# Nanobody design against a methylated-DNA--[protein]-cysteine S-methyltransferase

Target, the methyltransferase (possibly one domain of it) from unclassified Candidatus Omnitrophota: MFEVPQQPVFFDFVKTPFGVFRIGATQTGVASIDFPRRWRVPKFRDKATRQVRGILKRTKDYLKYFSSRKSSPRNEPQIDWHFFTSFEERILRTLKKVPSGSVISYSALAKRAGIPRGARAVGNALNRNPIPILIPCHRVIRKNQDLGGYRMGHHWKQKLLKLEGFEVKV

Starting nanobody, numbered sequentially along the chain: QVQLVESGGGLVQAGGSLRLSCAASGIIFSLADLAWYRQDPGKQRALVARIESRGITDYDDSVKGRFTISRDNAKNTVHLQMNSLKPEDTAVYYCNAKLGFRRGIYWGQGTQVTVSS

Structure prediction before any mutation:
């Protein structure tokens, strides 16, 4: 087996009212958003290029605005889709079109993504989403407004939906 | 561990055919996106053909109608049937598997295809 070097991922941290997120980016775009926990924040971060630093800054600004119930589409950072399978990318790109304040069922998302009867497979892909919030997997719920699962925990899903003005029954 | 092993390359005259094979191990093959890339000296690898886990295929324009990618999930193999070969098709061909989120992208060691005029 022969491995070709992948683009390096550069990490940074951003304080928000929800705590400190860790974000990761490549030259192509955002690669990860990790929810608050006790991070060891390095004193000196990286040797990132100007392009990567720009992506990281836009991501920080995005998370700060999202946390304060503000958002600006012009400031949304681009996503590095190279880490995704074609199936994952199709689902997640479709999901990005679901606006704040709206929700969609697993089956409706599957149908809209061109994968009818793929609700379980959609759920698996969402559970592995490395870029939550920017890719709004919290907006996917079961029919009858049951929350369903969430990789970062049920309380985070409720909190994010509530921030966006949607009340979900437990 | 993930292993991708290519076979089926070689020397062939223009207009001839070759069938490349790639045997995969250490992955859940049925869930992977699989592809063949080519590499010319001094250049980056370029996509030749791709087949998704659901069977949807995609081809570089230069090979459409001449090359066919297929997968055999029972044998954990992906194939590239190369027909109507041209000298321009001469390259090292690499098998590629993409497993999704943080599970990685893997490459075989490559197989040489040489098309003589």

All structures and changes in binding were predicted by computation, and none was checked by measurement.

## The CDRs along the target's His82–Arg90 stretch

Round 1 introduced Glu52Gly/Gly100Asp/Phe101Trp into the starting nanobody, the first template. Its Glu52 had packed on target Ser86 and formed a salt bridge with Arg90, while Gly100 grazed Phe83, Thr85 and Glu88. Phe101 had made a backbone hydrogen bond with target Phe83 and rested against Phe84, Glu88, Leu92, Ala125 and Arg128–Pro130. The variant was predicted to bind worse and had no reliable pose. Losing the salt bridge, adding an acid near Glu88 or enlarging the ring could each have contributed.

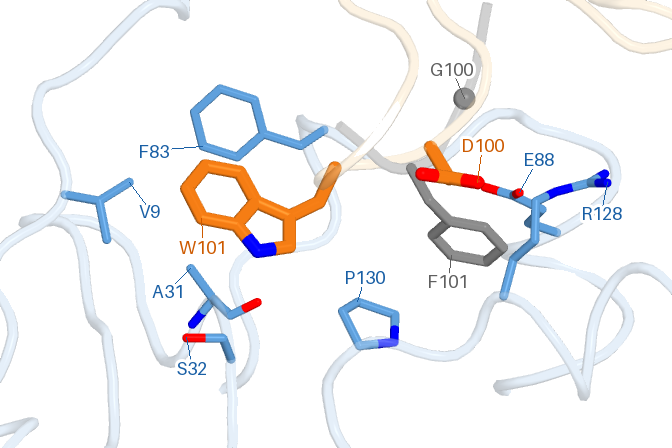
Phe101Trp and Gly100Asp near target Phe83, Glu88, Arg128 and Pro130, with old side chains gray, new ones orange and target residues blue. Each close-up shows one of several predicted models, with close polar atoms joined by dashes; a bond that most other predictions lack is treated as absent in the text.

Round 2 tested Asp33Tyr/Arg50Asn. Asp33 in CDR1 had packed on target Thr85 and hydrogen-bonded to both the backbone and side chain of Ser86, which CDR2's Arg50 only brushed. Predicted binding was worse, with no dependable placement. A bulky tyrosine probably could not reproduce the compact carboxylate's hydrogen bonds.

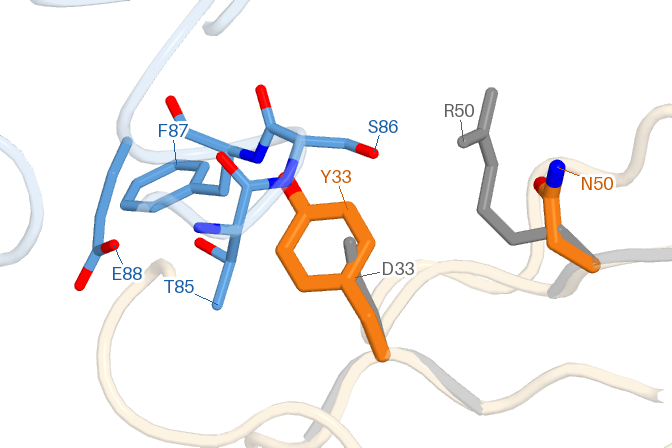
Asp33Tyr and Arg50Asn laid onto the template's pose, with target Thr85 through Glu88.

Round 3 combined Arg50Leu/Leu99Val, at residues that had only marginal contact with target Ser86 and Thr85, respectively. This pair was also predicted to bind worse. No convincing complex emerged, and such faint contacts did not explain why.

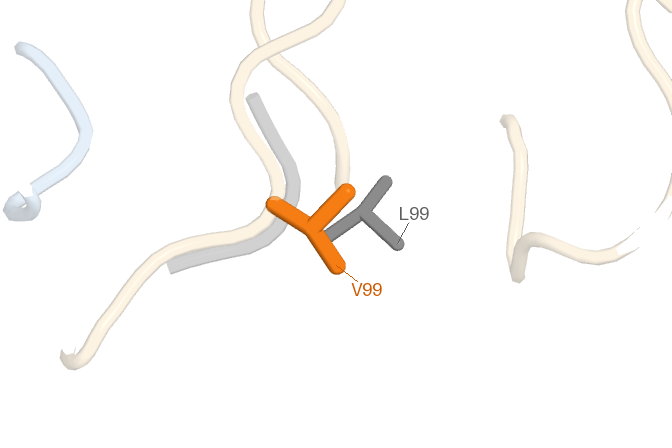
Leu99Val, with no target residue close enough to draw.

In round 4, Phe101Trp/Arg102Leu changed the extensively packed CDR3 phenylalanine and an arginine that skimmed target Ser32 and Pro130. The model predicted worse binding and left the pose uncertain. Tryptophan may have been too large for position 101, although it was again not tested alone.

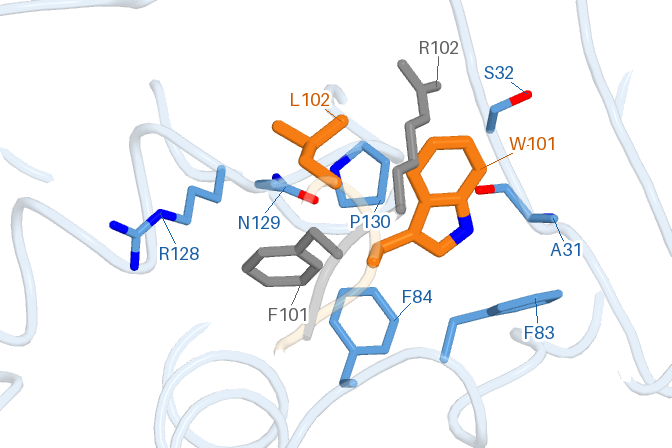
Phe101Trp and Arg102Leu beside target Ser32, Phe83, Phe84 and Arg128 through Pro130.

Round 5 made Lys98Thr/Arg103Tyr in CDR3. Lys98 had hydrogen-bonded to the backbone of target His82, and Arg103 had packed on target Arg128 despite their shared positive charge. The result was predicted to bind worse, without a settled pose. Threonine was probably too short to reach His82, which may have outweighed any relief of repulsion.

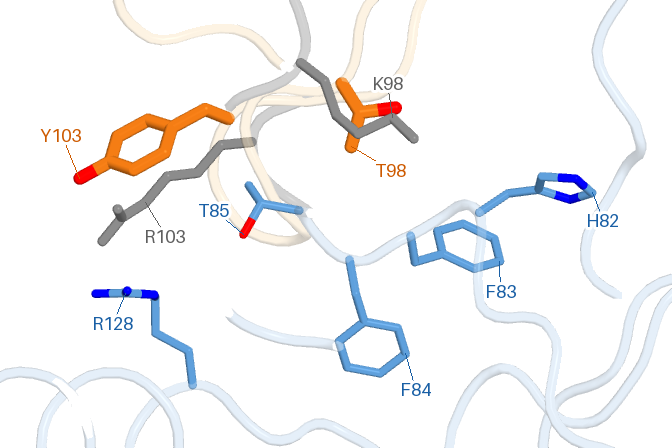
Lys98Thr and Arg103Tyr with target His82 through Thr85 and Arg128.

Round 6 tried Leu34Met/Glu52Asp/Arg54Glu. Leu34 had no steady target contact, Glu52 paired with target Arg90, and Arg54 lay on target Phe87 near that same positive charge. Binding was predicted to be worse, and the nanobody could not be placed reliably. Adding an acid near Arg90 was evidently not enough in this combination, but the responsible mutation was unclear.

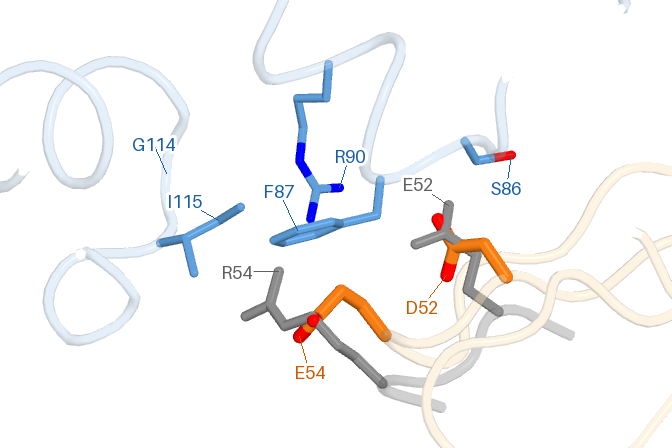
Arg54Glu and Glu52Asp near target Ser86, Phe87, Arg90 and Ile115.

## CDR1 and CDR3 near target Glu88 and Arg128

Round 7 paired Ala32Ser, at a CDR1 position with no steady target contact, with Phe101Ile, at the ring lying between target Phe84 and Pro130. The variant was predicted to bind better and became the template. Ile101 kept the backbone bond to target Phe83 and the packing on Phe84, Glu88, Arg128 and Pro130, and added a hydrogen bond from its backbone to Glu88. A smaller hydrophobic group may have seated the loop more comfortably, even though the nanobody's Arg102 now approached the like-charged target Arg151. The new serine made no steady contact, but an indirect contribution remained possible.

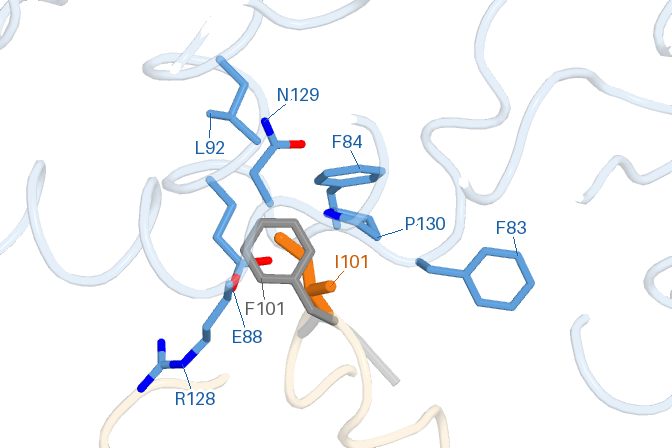
Phe101Ile among target Phe83, Phe84, Glu88, Leu92, Arg128 and Pro130.

Round 8 applied Leu31Ile/Gly100Ser to this template. Both original residues had lightly touched target Thr85, and Gly100 also grazed Phe83 and Glu88. Far worse binding was predicted, with no trustworthy pose. The contacts offered little explanation, though isoleucine's branching next to the backbone might have disturbed CDR1.

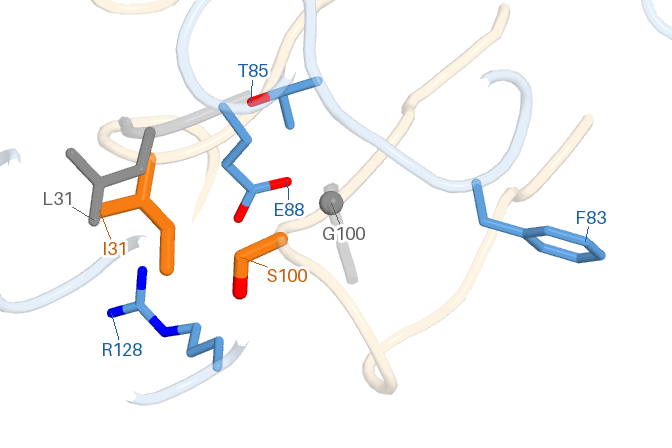
Gly100Ser and Leu31Ile near target Phe83, Thr85, Glu88 and Arg128.

Round 9 used Leu31Ile/Glu52Asp/Gly100Ser, repeating those two mutations while shortening the acid that paired with target Arg90. It too was predicted to bind far worse and lacked a reliable pose. The other two mutations had already done this together, so little could be learned about Asp52.

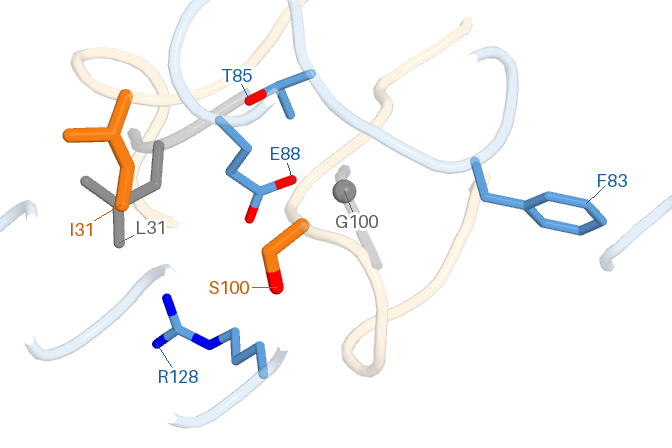
Gly100Ser and Leu31Ile from the triple variant, with target Phe83, Thr85, Glu88 and Arg128.

Round 10 introduced Ile101Glu/Ile105Met. Ile101 had sat against target Phe84, Glu88, Arg128 and Pro130, and Ile105 against target Val4 and Phe83. The prediction was for far worse binding, with the pose unresolved. A carboxylate probably suited neither the hydrophobic surface around position 101 nor the nearby Glu88, though the methionine may have shared the cost.

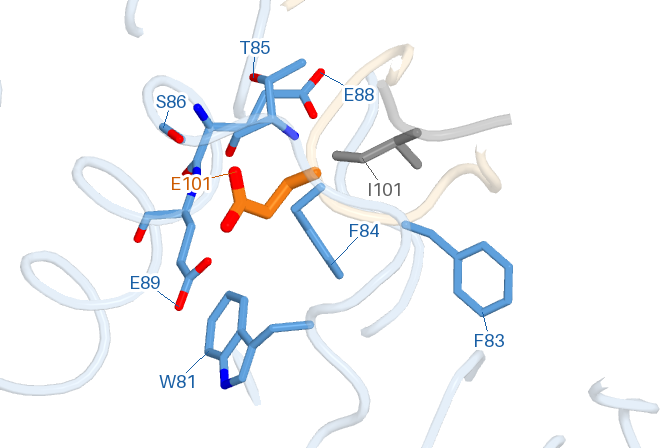
Ile101Glu laid onto the template's pose, near target Trp81, Phe83, Phe84, Glu88 and Glu89.

Round 11 made Leu31Ser/Leu99Ala/Arg102Trp. Both leucines had only brushed target Thr85, while Arg102 packed on target Pro130 close to Arg151. This design was predicted to bind far better and was carried forward as the template. Trp102 kept the Pro130 packing and hydrogen-bonded to the backbone of target Arg128, on which the nanobody's Arg103 now packed. Ser31 and Ala99 still just grazed Thr85. Removing a positive charge near Arg151 plausibly helped, but its effect could not be separated from trimming the leucines.

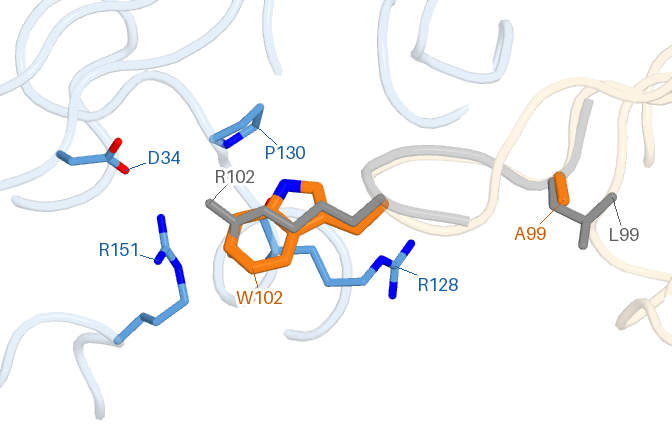
Arg102Trp and Leu99Ala with target Asp34, Arg128, Pro130 and Arg151.

In round 12, Gly100Ser/Trp102Pro replaced the glycine skimming target Phe83, Thr85 and Glu88 and the tryptophan that contacted Arg128 and Pro130. Predicted binding was better, making this the new template. Ser100 and Ser31 both hydrogen-bonded to target Arg128, while Pro102 had no steady contact. Arg103 gained a bond to the target's Phe83 backbone, and framework Gln44 packed on target Phe2. Ile101 lost its bonds to Phe83 and Glu88 and its packing on Phe84.

Proline may have reshaped CDR3 so that small hydroxyl groups could reach Arg128. Ser100 had also appeared in rounds 8 and 9, so its value probably depended on the surrounding residues.

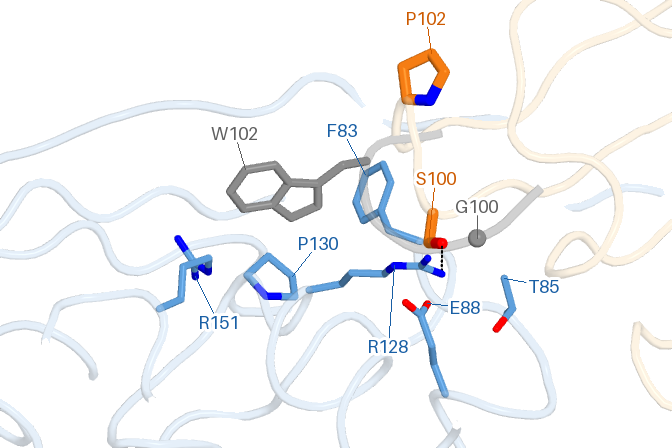
Gly100Ser and Trp102Pro near target Thr85, Glu88, Arg128, Pro130 and Arg151.

## The CDR contacts from target His82 to Pro130

Round 13 tested Asp33Asn/Ile101Tyr. Asp33 had retained its two hydrogen bonds to target Ser86, and Ile101 now packed only on target Arg128. The variant was predicted to bind far worse and gave no credible pose. Asparagine has nearly the shape of aspartate, so the lost charge may have mattered, as may tyrosine's bulk and hydroxyl.

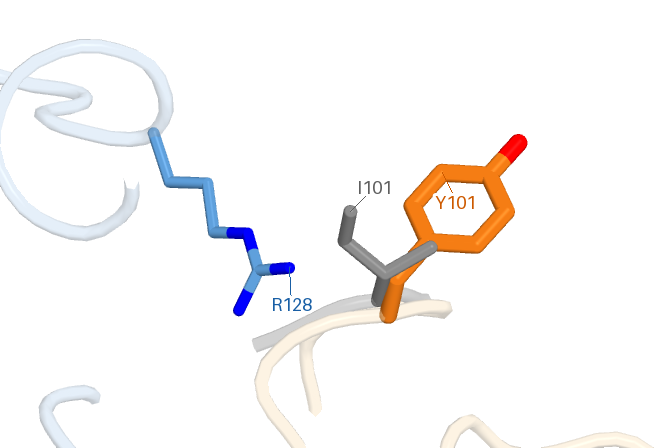
Ile101Tyr laid onto the template's pose beside target Arg128.

Round 14 combined Arg54Phe/Ser100Arg/Arg103Lys. Arg54 had rested on target Phe87, and Ser100 had bonded to target Arg128. Arg103 had formed a salt bridge with target Glu88, bonded to the backbones of Phe83 and Arg128, and packed on Pro130. Binding was predicted to be far worse, and the pose shifted.

Phe54 packed on target Phe87, Arg90 and Ile115, and Arg100 on Phe87 and Glu88. Lys103 kept only the Phe83 and Glu88 interactions. All three hydrogen bonds to Arg128 disappeared, including that of Ser31, as did the framework packing of Gln44 on target Phe2 and Tyr37 on Glu3. The new contacts apparently could not compensate.

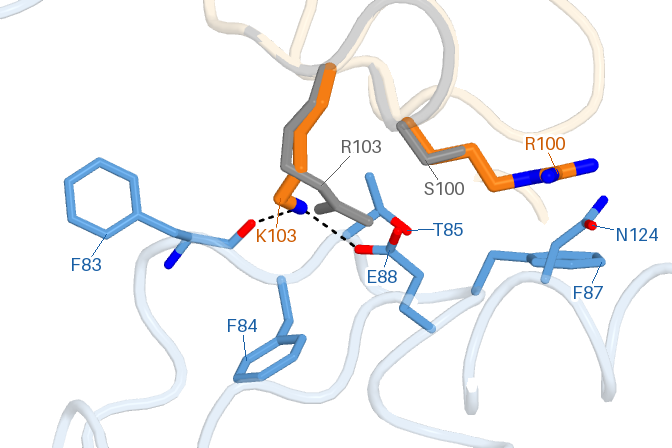
Arg103Lys and Ser100Arg, with the old binder laid onto the new pose, near target Phe83, Phe87, Glu88 and Asn124.

Round 15 introduced Lys98Ser/Ser100Glu/Ile105Tyr. Lys98 had bonded to the target's His82 backbone and packed on Phe84, Ser100 had engaged Arg128, and Ile105 had leaned on His82. The model predicted far worse binding and found no reliable placement. As in round 5, shortening Lys98 probably removed its backbone bond, though either larger replacement could also have interfered.

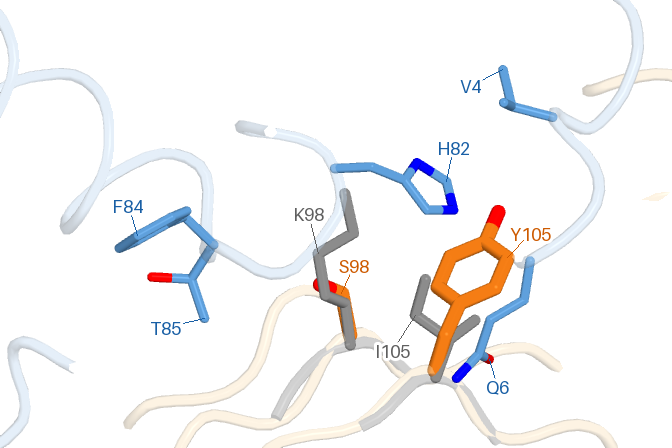
Ile105Tyr and Lys98Ser laid onto the template's pose, with target Val4, Gln6, His82, Phe84 and Thr85.

Round 16 made Ser31Tyr/Ile105Leu, changing the serine bonded to target Arg128 and the isoleucine packed on target His82. This pair was predicted to bind far worse. Tyr31 bonded to target Asn124 instead, and Leu105 only grazed Gln6 and His82. Framework Arg45 also lost its salt bridge, packing and backbone pairing with target Glu3, suggesting that the disturbance spread across the interface.

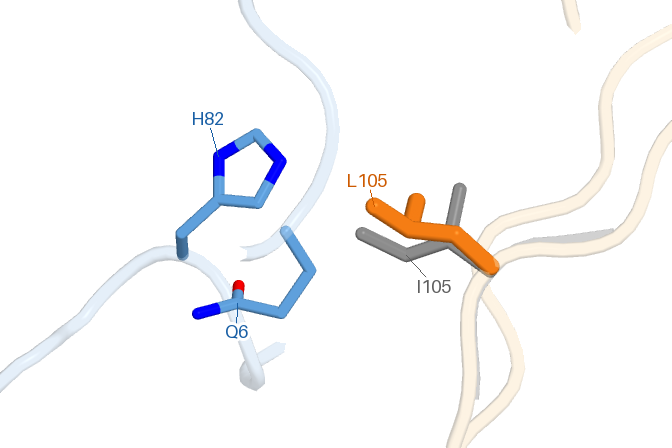
Ile105Leu beside target Gln6 and His82.

Round 17 tried Glu52Asp/Ile101Phe, at the acid that packed on target Ser86 and paired with Arg90 and the isoleucine lying on Arg128. Predicted binding was about the same, and the template was kept. Asp52 traded the salt bridge for a hydrogen bond to Ser86, Phe101 made no steady contact, and Arg54 gained packing on target Ile115. The gains and losses may have balanced, suggesting that the salt bridge was replaceable here.

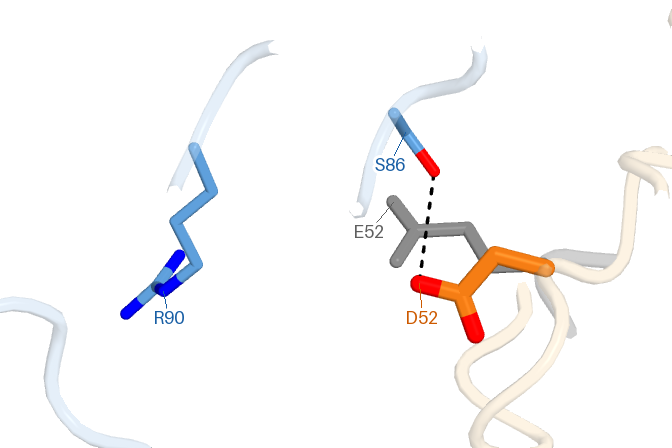
Glu52Asp with target Ser86 and Arg90.

Round 18 tested Ile28Lys/Asp33Leu in CDR1. Ile28 had brushed target Arg128, while Asp33 sat on Thr85 and bonded to Ser86. Far worse binding was predicted, with no dependable pose. Leucine's side chain cannot form those hydrogen bonds, and lysine may have brought unwelcome positive charge toward Arg128.

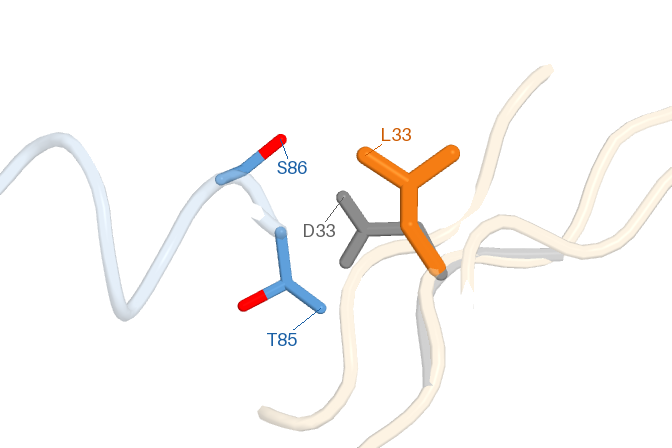
Asp33Leu laid onto the template's pose, with target Thr85 and Ser86.

## The whole interface

The best design came from round 12 and carried Leu31Ser/Ala32Ser/Leu99Ala/Gly100Ser/Phe101Ile/Arg102Pro. It was predicted to bind far better than the starting nanobody, with a confidently modelled interface.

Final sequence: QVQLVESGGGLVQAGGSLRLSCAASGIIFSSSDLAWYRQDPGKQRALVARIESRGITDYDDSVKGRFTISRDNAKNTVHLQMNSLKPEDTAVYYCNAKASIPRGIYWGQGTQVTVSS

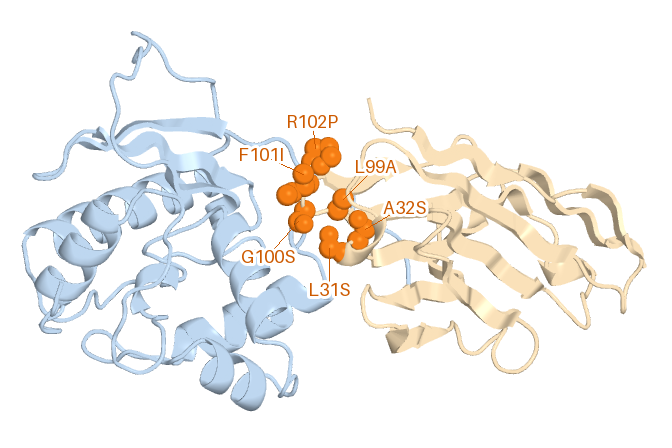
The final complex, with the target pale blue, the binder pale orange and side chains that differ from the start as orange spheres.

The predictions favored small polar partners for the target's helical Arg128, supplied by Ser31 and Ser100. They also favored Asp33 against target Ser86, an acid at 52 facing Ser86 and Arg90, and the long, basic Lys98 and Arg103 reaching the backbone of the target's His82–Phe83 loop. Arg103 additionally linked target Glu88 and Arg128. Isoleucine suited 105, against target His82, and 101, where phenylalanine was also tolerated alongside Asp52. Position 102 did well with uncharged tryptophan or proline. The framework completed the modelled interface, with Tyr37, Gln44–Leu47 and Trp107 holding the target's first three residues.

The predictions disfavored variants that replaced Asp33, Arg50 or Ile105, shortened Lys98, put a charge at 100, placed isoleucine or tyrosine at 31, or placed tryptophan, tyrosine or glutamate at 101. Every round changed several residues at once, so these preferences rested on combinations and were not established for any single mutation.